Side-chain swaps in a minibinder against a DUF4440 protein

The target was a DUF4440 domain-containing protein from Bacillales.

Target sequence: MSIEAELASKIYRLEELHNQFVNGEFEEMNALYADDFQGMLYMPSSGKMETYNAKQIRKGNEDAANYYKGKSFKFIFSGLKIVSQSEDQAAVSYEVTHLSDNRIIRAISLEVWKKINGSWKMIRWYEEKGKAILPEKHLGESYITD

Starting minibinder: MSEKEKEAIELIEKYLRKLIKKEYGKDDEEKFEQALMVIVFLYRFDGEVNEELVKRRFRIYKKVVA

This is the structural model for those sequences.
Amino acid sequence: MSIEAELASKIYRLEELHNQFVNGEFEEMNALYADDFQGMLYMPSSGKMETYNAKQIRKGNEDAANYYKGKSFKFIFSGLKIVSQSEDQAAVSYEVTHLSDNRIIRAISLEVWKKINGSWKMIRWYEEKGKAILPEKHLGESYITD
Amino acid sequence: MSEKEKEAIELIEKYLRKLIKKEYGKDDEEKFEQALMVIVFLYRFDGEVNEELVKRRFRIYKKVVA
């Protein structure tokens, strides 16, 4: 199976794992991060850049699962691209749409995955969030920054 | 691919060639192609192209992918 096919399967599983936050589940997602993971989350509207190591991103996912348990929440990934960097490492990019009860948020994700001991793990992550879209007022203005 | 998108990608390539040569001391096709993928992806979120945006997105490529 090609690196592209293996990672595409992983990314669509990652999408489903985000959607499992409504069940309070986070452990399978947290197993996908390498121990040396480094991530960044950027909010253009505020100019704030947050950085995360492996412990911090795992805690963040646990907190998200606890917050979203029993709530209306959906992630949709689109525009997936995968570019091999080596036999065991690849860059991945996709768009994210967050749907919740009172807003729609668009984001982009840029990731690097590495095969470690036979398992694909995320080693780098950059997410840039757009501004929340109010459902009834701004449906035609979907490119909003946070 | 629209004509506007073609023009934007050509402009991205022009700015990126200069950045690659400046950063790595030569034309590096592998790094150019990887960075191009990242910057074109981000252009579709940005909706516009100028040299400063391409420089900013090149810094993201260097931090995350390179």

All structures and binding changes described here were predicted by a model, not measured.

The first variant, Phe41Arg in the binder's second helix, was predicted to bind more strongly than the starting design. Phenylalanine had rested against the target's Ser93, Tyr94 and Ile108. Arginine kept the Ile108 contact, formed a salt bridge with Glu95, and hydrogen-bonded to Ser93 and the Gly79 backbone. It probably made better use of this patch's polar groups than the ring had, and the variant became the current lead.

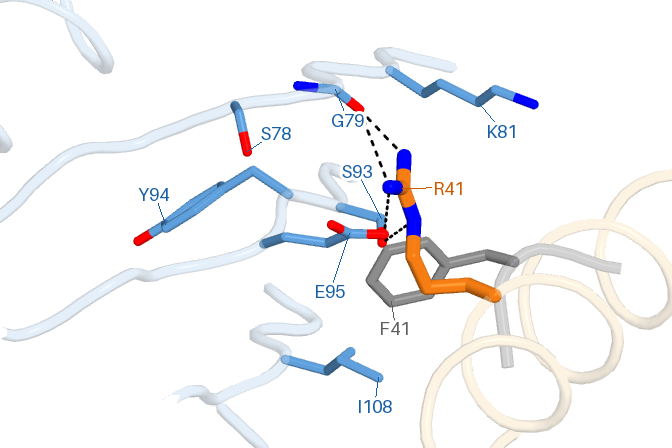
Phe41Arg, with the old side chain in gray, the new one in orange, and target residues including Gly79, Ser93, Glu95 and Ile108 in blue. These views use one predicted model apiece and draw its polar contacts as dashes; a bond that most other predictions lack is treated as absent in the text.

For Arg41Lys, the predicted effect on binding was unfavorable. The model could no longer place the binder with confidence. Lysine kept the positive charge, so the loss may reflect the missing guanidinium group, which lets arginine hydrogen-bond in several directions at once.

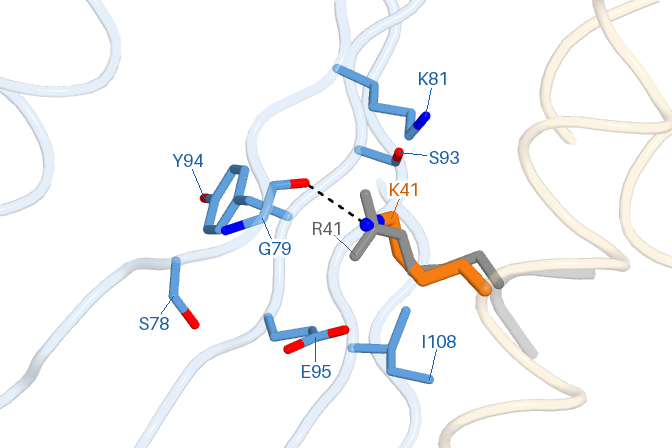
Arg41Lys beside the target's Gly79, Ser93, Glu95 and Ile108.

Once Arg56Glu was made in the binder's third helix, the modelled interaction weakened. Arginine had only grazed the target's Tyr42, yet the variant had no reliable placement. Repulsion from the target's nearby Glu128 was one possible cause.

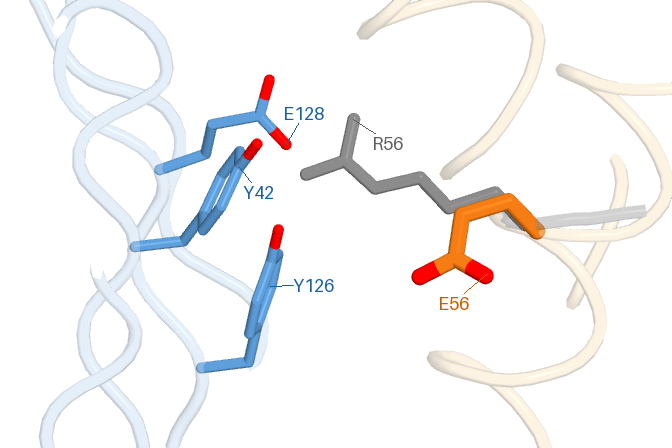
Arg56Glu with the target's Tyr42, Tyr126 and Glu128.

The model suggested that Arg56His hindered recognition of the target. The binding geometry was again uncertain. Since histidine is mostly neutral, repulsion could not explain both swaps, and arginine's reach or positive charge may have mattered in itself.

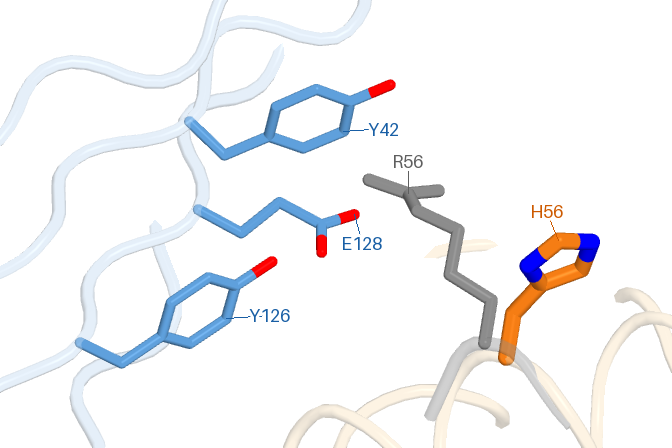
Arg56His with the target's Tyr42, Tyr126 and Glu128.

Back in the second helix, Arg41Tyr was predicted to destabilize the complex. No dependable arrangement emerged. Tyrosine's hydroxyl was presumably a poor substitute for arginine's bonds to the target's Gly79, Ser93 and Glu95.

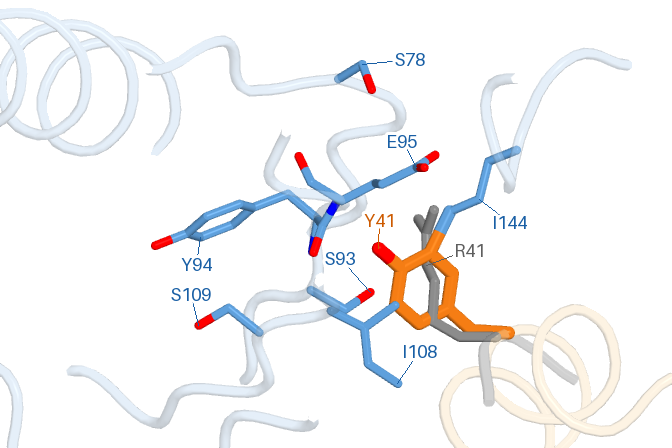
Arg41Tyr near the target's Ser93, Tyr94, Glu95 and Ile108.

The Arg57Thr variant, altered in the third helix, had far weaker predicted binding than the current lead. Arginine had formed a salt bridge with the target's Glu128, but the new complex was too uncertain to read. Threonine branches close to the backbone and tends to suit helices poorly, which may have contributed.

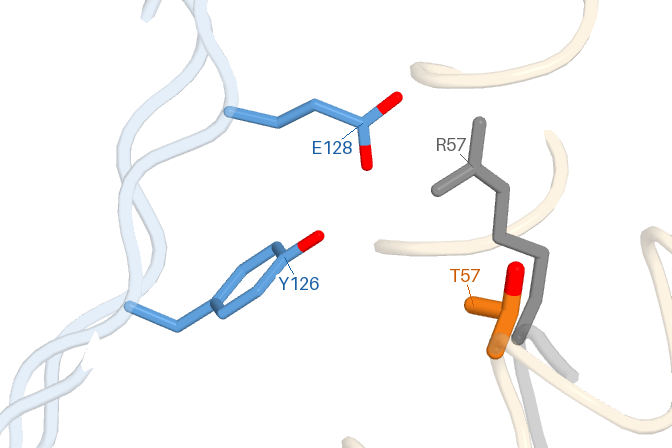
Arg57Thr beside the target's Tyr126 and Glu128.

For Met37Asp in the second helix, the computed verdict was favorable. Methionine had lain against the target's Lys81 and Val83. Aspartate gave up Val83 but formed a salt bridge with Lys81, a plausible source of the gain. Among other shifts, the binder's Arg56 paired with the target's Glu128, while the binder's Arg41 lost its hydrogen bond to Ser93. This variant, carrying Arg41 and Asp37, became the current lead.

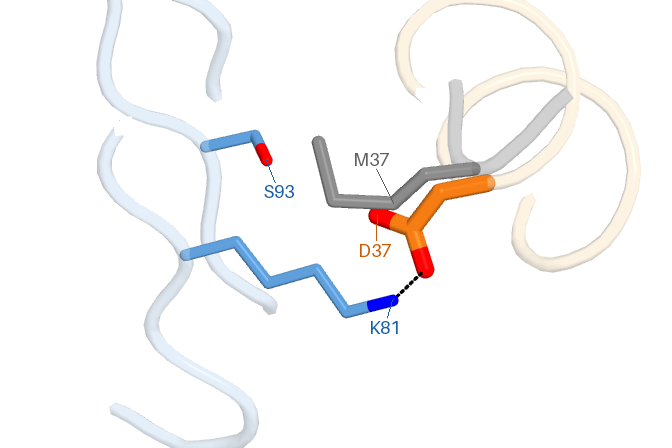
Met37Asp with the target's Lys81 and Ser93, the old binder overlaid on the new pose.

With Leu42Phe in the same helix, the predicted interaction was undermined. Leucine had touched the target's Ile108 and Glu128, and phenylalanine reached Tyr126 as well. However, the binder's Glu30 and Arg56 lost their packing against the target's Val83 and Tyr42, respectively, so the larger ring may have disturbed the wider fit.

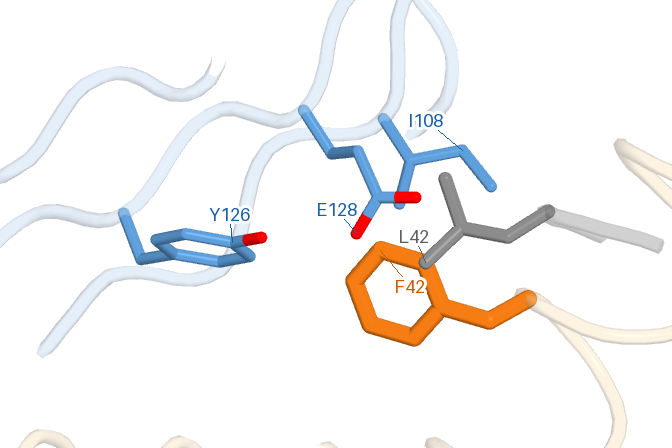
Leu42Phe among the target's Ile108, Tyr126 and Glu128.

According to the model, Arg41Glu greatly hindered recognition. Arginine had bonded to the target's Glu95 and Gly79 backbone, whereas the variant could not be positioned reliably. Glutamate would be expected to repel Glu95 and could not donate a hydrogen bond to a backbone carbonyl.

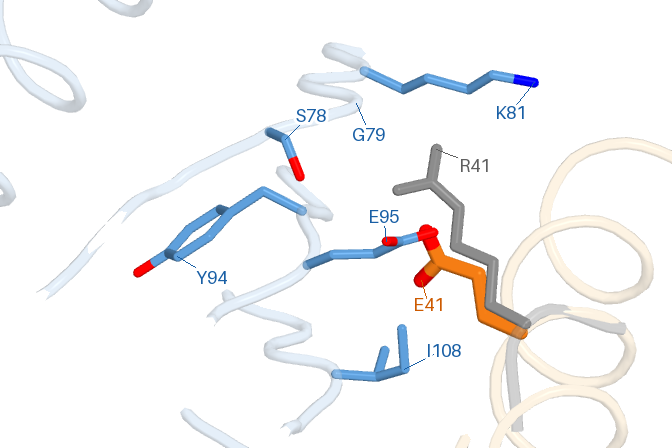
Arg41Glu overlaid on the earlier design's pose, with the target's Gly79, Lys81, Glu95 and Ile108.

The predicted outcome of Val64Tyr, near the end of the third helix, was a much less stable complex. Valine had nestled against the target's Leu110 and made a backbone hydrogen bond to Arg124. Tyrosine lost both and lay against the target's Gln38, Gly39, Met40 and Tyr126 instead. The ring was probably too large for valine's spot.

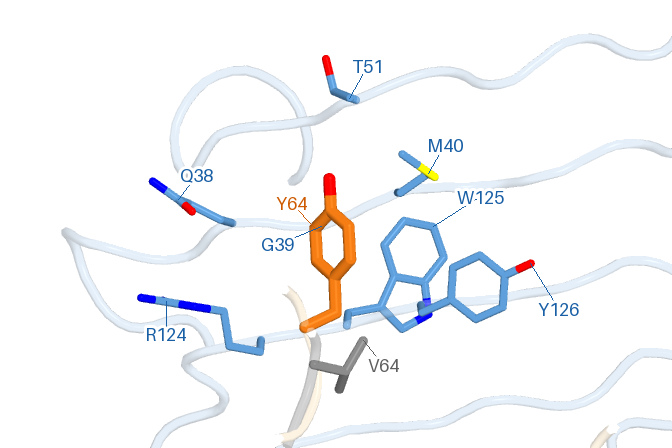
Val64Tyr with the target's Gln38, Gly39, Met40, Arg124 and Tyr126.

Binding of the Val64Trp variant was computed to be far weaker than that of the current lead. The model found no convincing way to seat the binder, consistent with limited room beside the target's Leu110, even for a hydrophobic side chain.

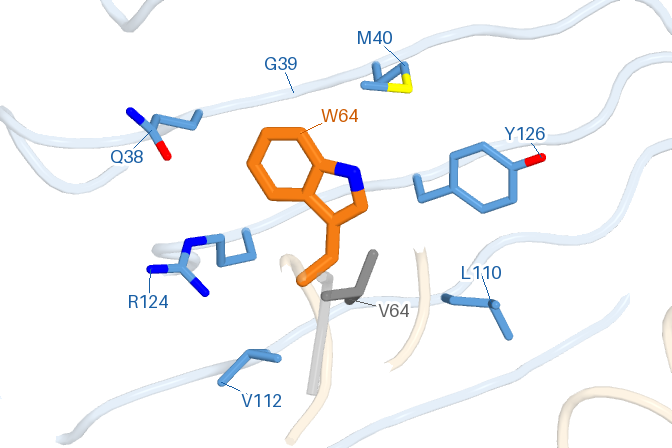
Val64Trp near the target's Met40, Leu110, Val112, Arg124 and Tyr126.

For Arg57Met, the binding prediction was unfavorable. Methionine exchanged the salt bridge with the target's Glu128 for a contact with Tyr126, and the binder's Ile60 shifted from the target's Met49 to Met40. Methionine generally suits helices, so this position seemed to need more than a good helix former.

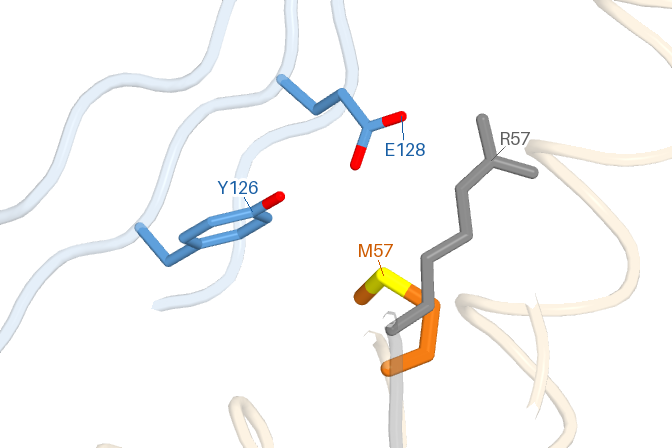
Arg57Met beside the target's Tyr126 and Glu128.

Once Tyr61Ala was made in the third helix, the modelled interaction weakened sharply. Both side chains only brushed the target's Leu110, so direct contacts did not explain the drop. Farther away, the binder's Glu30 and Gln34 lost touch with the target's Val83. The tyrosine may have helped hold the binder's own helices in position.

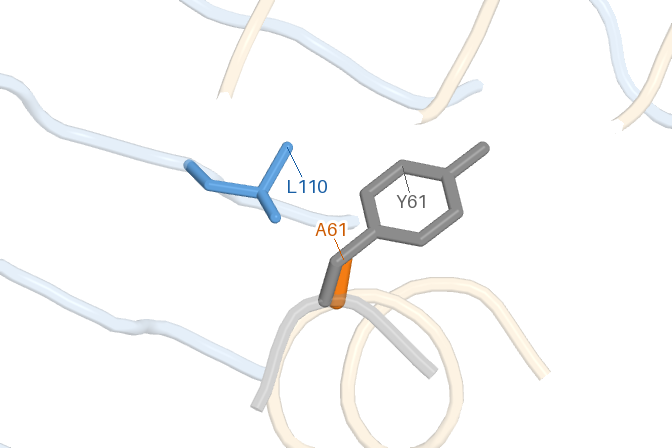
Tyr61Ala with the target's Leu110.

The model indicated that Arg57Pro severely impaired recognition. The salt bridge with the target's Glu128 disappeared, and proline made no lasting contact in its place. Lacking the backbone hydrogen that helical bonding requires, it probably distorted the third helix.

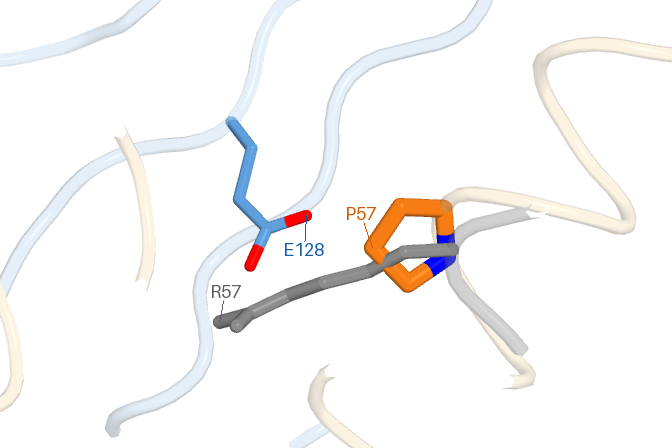
Arg57Pro with the target's Glu128.

Val64Asp was predicted to destabilize the complex greatly. The binder's position became too uncertain to show what replaced valine's contacts. Aspartate is close to valine in size, so the likelier problem was a charged group beside the target's hydrophobic Leu110.

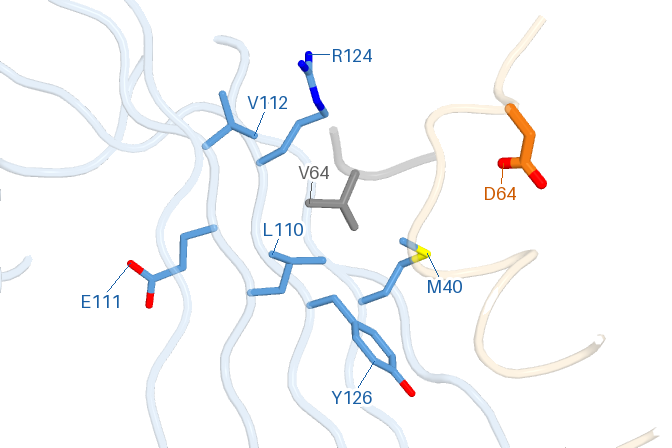
Val64Asp overlaid on the earlier design's pose, with the target's Met40, Leu110, Val112, Arg124 and Tyr126.

The Arg57His variant had stronger predicted binding than the current lead. Histidine only skimmed the target's Glu128, so arginine's salt bridge there was evidently dispensable. The binder's Arg41 regained its hydrogen bond to the target's Ser93 and the binder's Phe45 settled against Glu128, although contacts with the target's Val83 were lost. Histidine may have allowed a better overall fit, but its own contacts did not explain the gain. It joined Asp37 and Arg41 in the current lead.

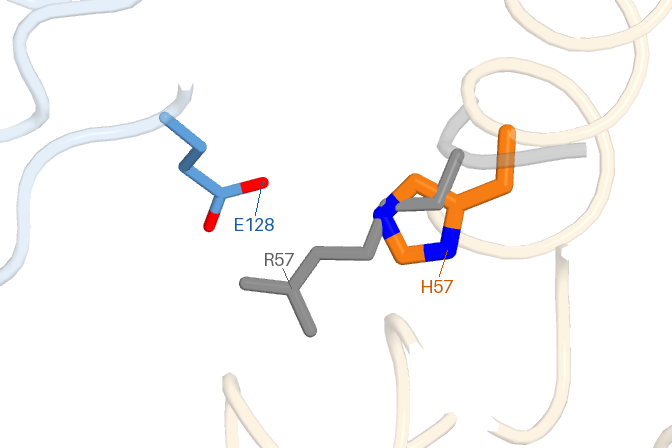
Arg57His with the target's Glu128.

For Phe45Tyr in the second helix, the computed verdict was roughly neutral. Phenylalanine had spread across the target's Glu95, Arg106 through Ile108, and Glu128 through Gly130. Tyrosine added hydrogen bonds to Glu95 and the Ala107 backbone but drew away from Ile108, Glu128 and Lys129. The binder's Asp37 also lost its salt bridge, and its Arg41 lost hydrogen bonds to the target's Gly79 and Ser93. Gains and losses may have cancelled, and the swap was not kept.

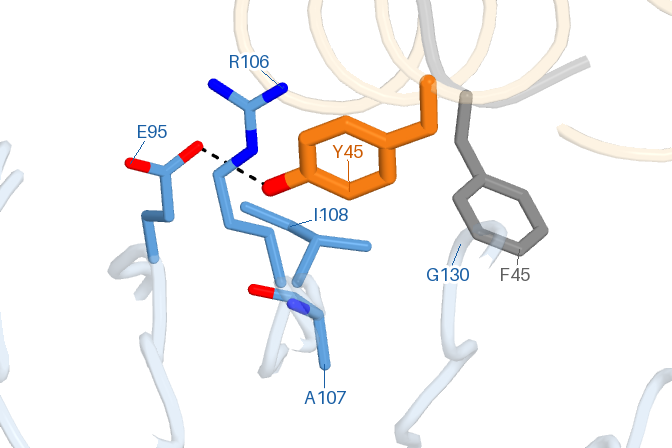
Phe45Tyr with the target's Glu95, Arg106, Ala107, Ile108 and Gly130, the old binder overlaid on the new pose.

The best design overall combined Met37Asp, Phe41Arg and Arg57His. It was predicted to bind far better than the starting minibinder, with a confidently modelled interface.

Final minibinder: MSEKEKEAIELIEKYLRKLIKKEYGKDDEEKFEQALDVIVRLYRFDGEVNEELVKRHFRIYKKVVA

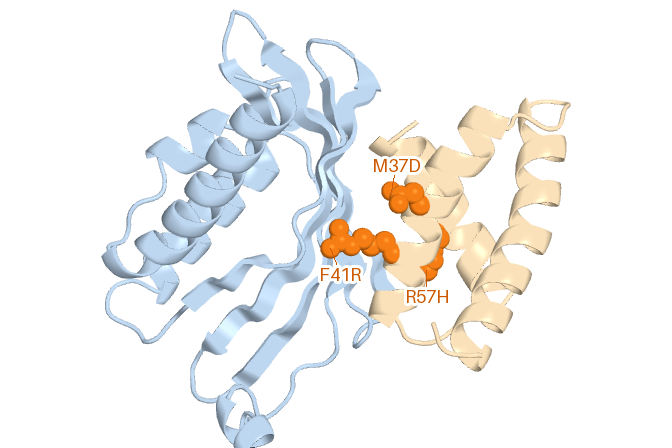
The whole final complex, with the target in pale blue, the binder in pale orange, and the binder's Asp37, Arg41 and His57 side chains as orange spheres.

On the binder's second helix, the predictions favored charges matched to the target: aspartate at position 37, facing Lys81, and arginine at 41, reaching Gly79 and Ser93. Lysine, tyrosine and glutamate all fell short at 41. Beside the target's Ile108, leucine was preferred to phenylalanine at 42, while an aromatic ring at 45 covered a broad patch, with phenylalanine and tyrosine about equal.

On the third helix, the predictions favored arginine at 56 near the target's Tyr42, histidine at 57, tyrosine over alanine at 61, and a small hydrophobic valine at 64 against the target's Leu110. The binder's Val38, Ile60, Lys63 and Val65 supplied further packing but were never varied. The choices most worth avoiding, by the model's account, were a negative charge at 41, threonine or proline at 57, alanine at 61, and a large ring or an aspartate at 64.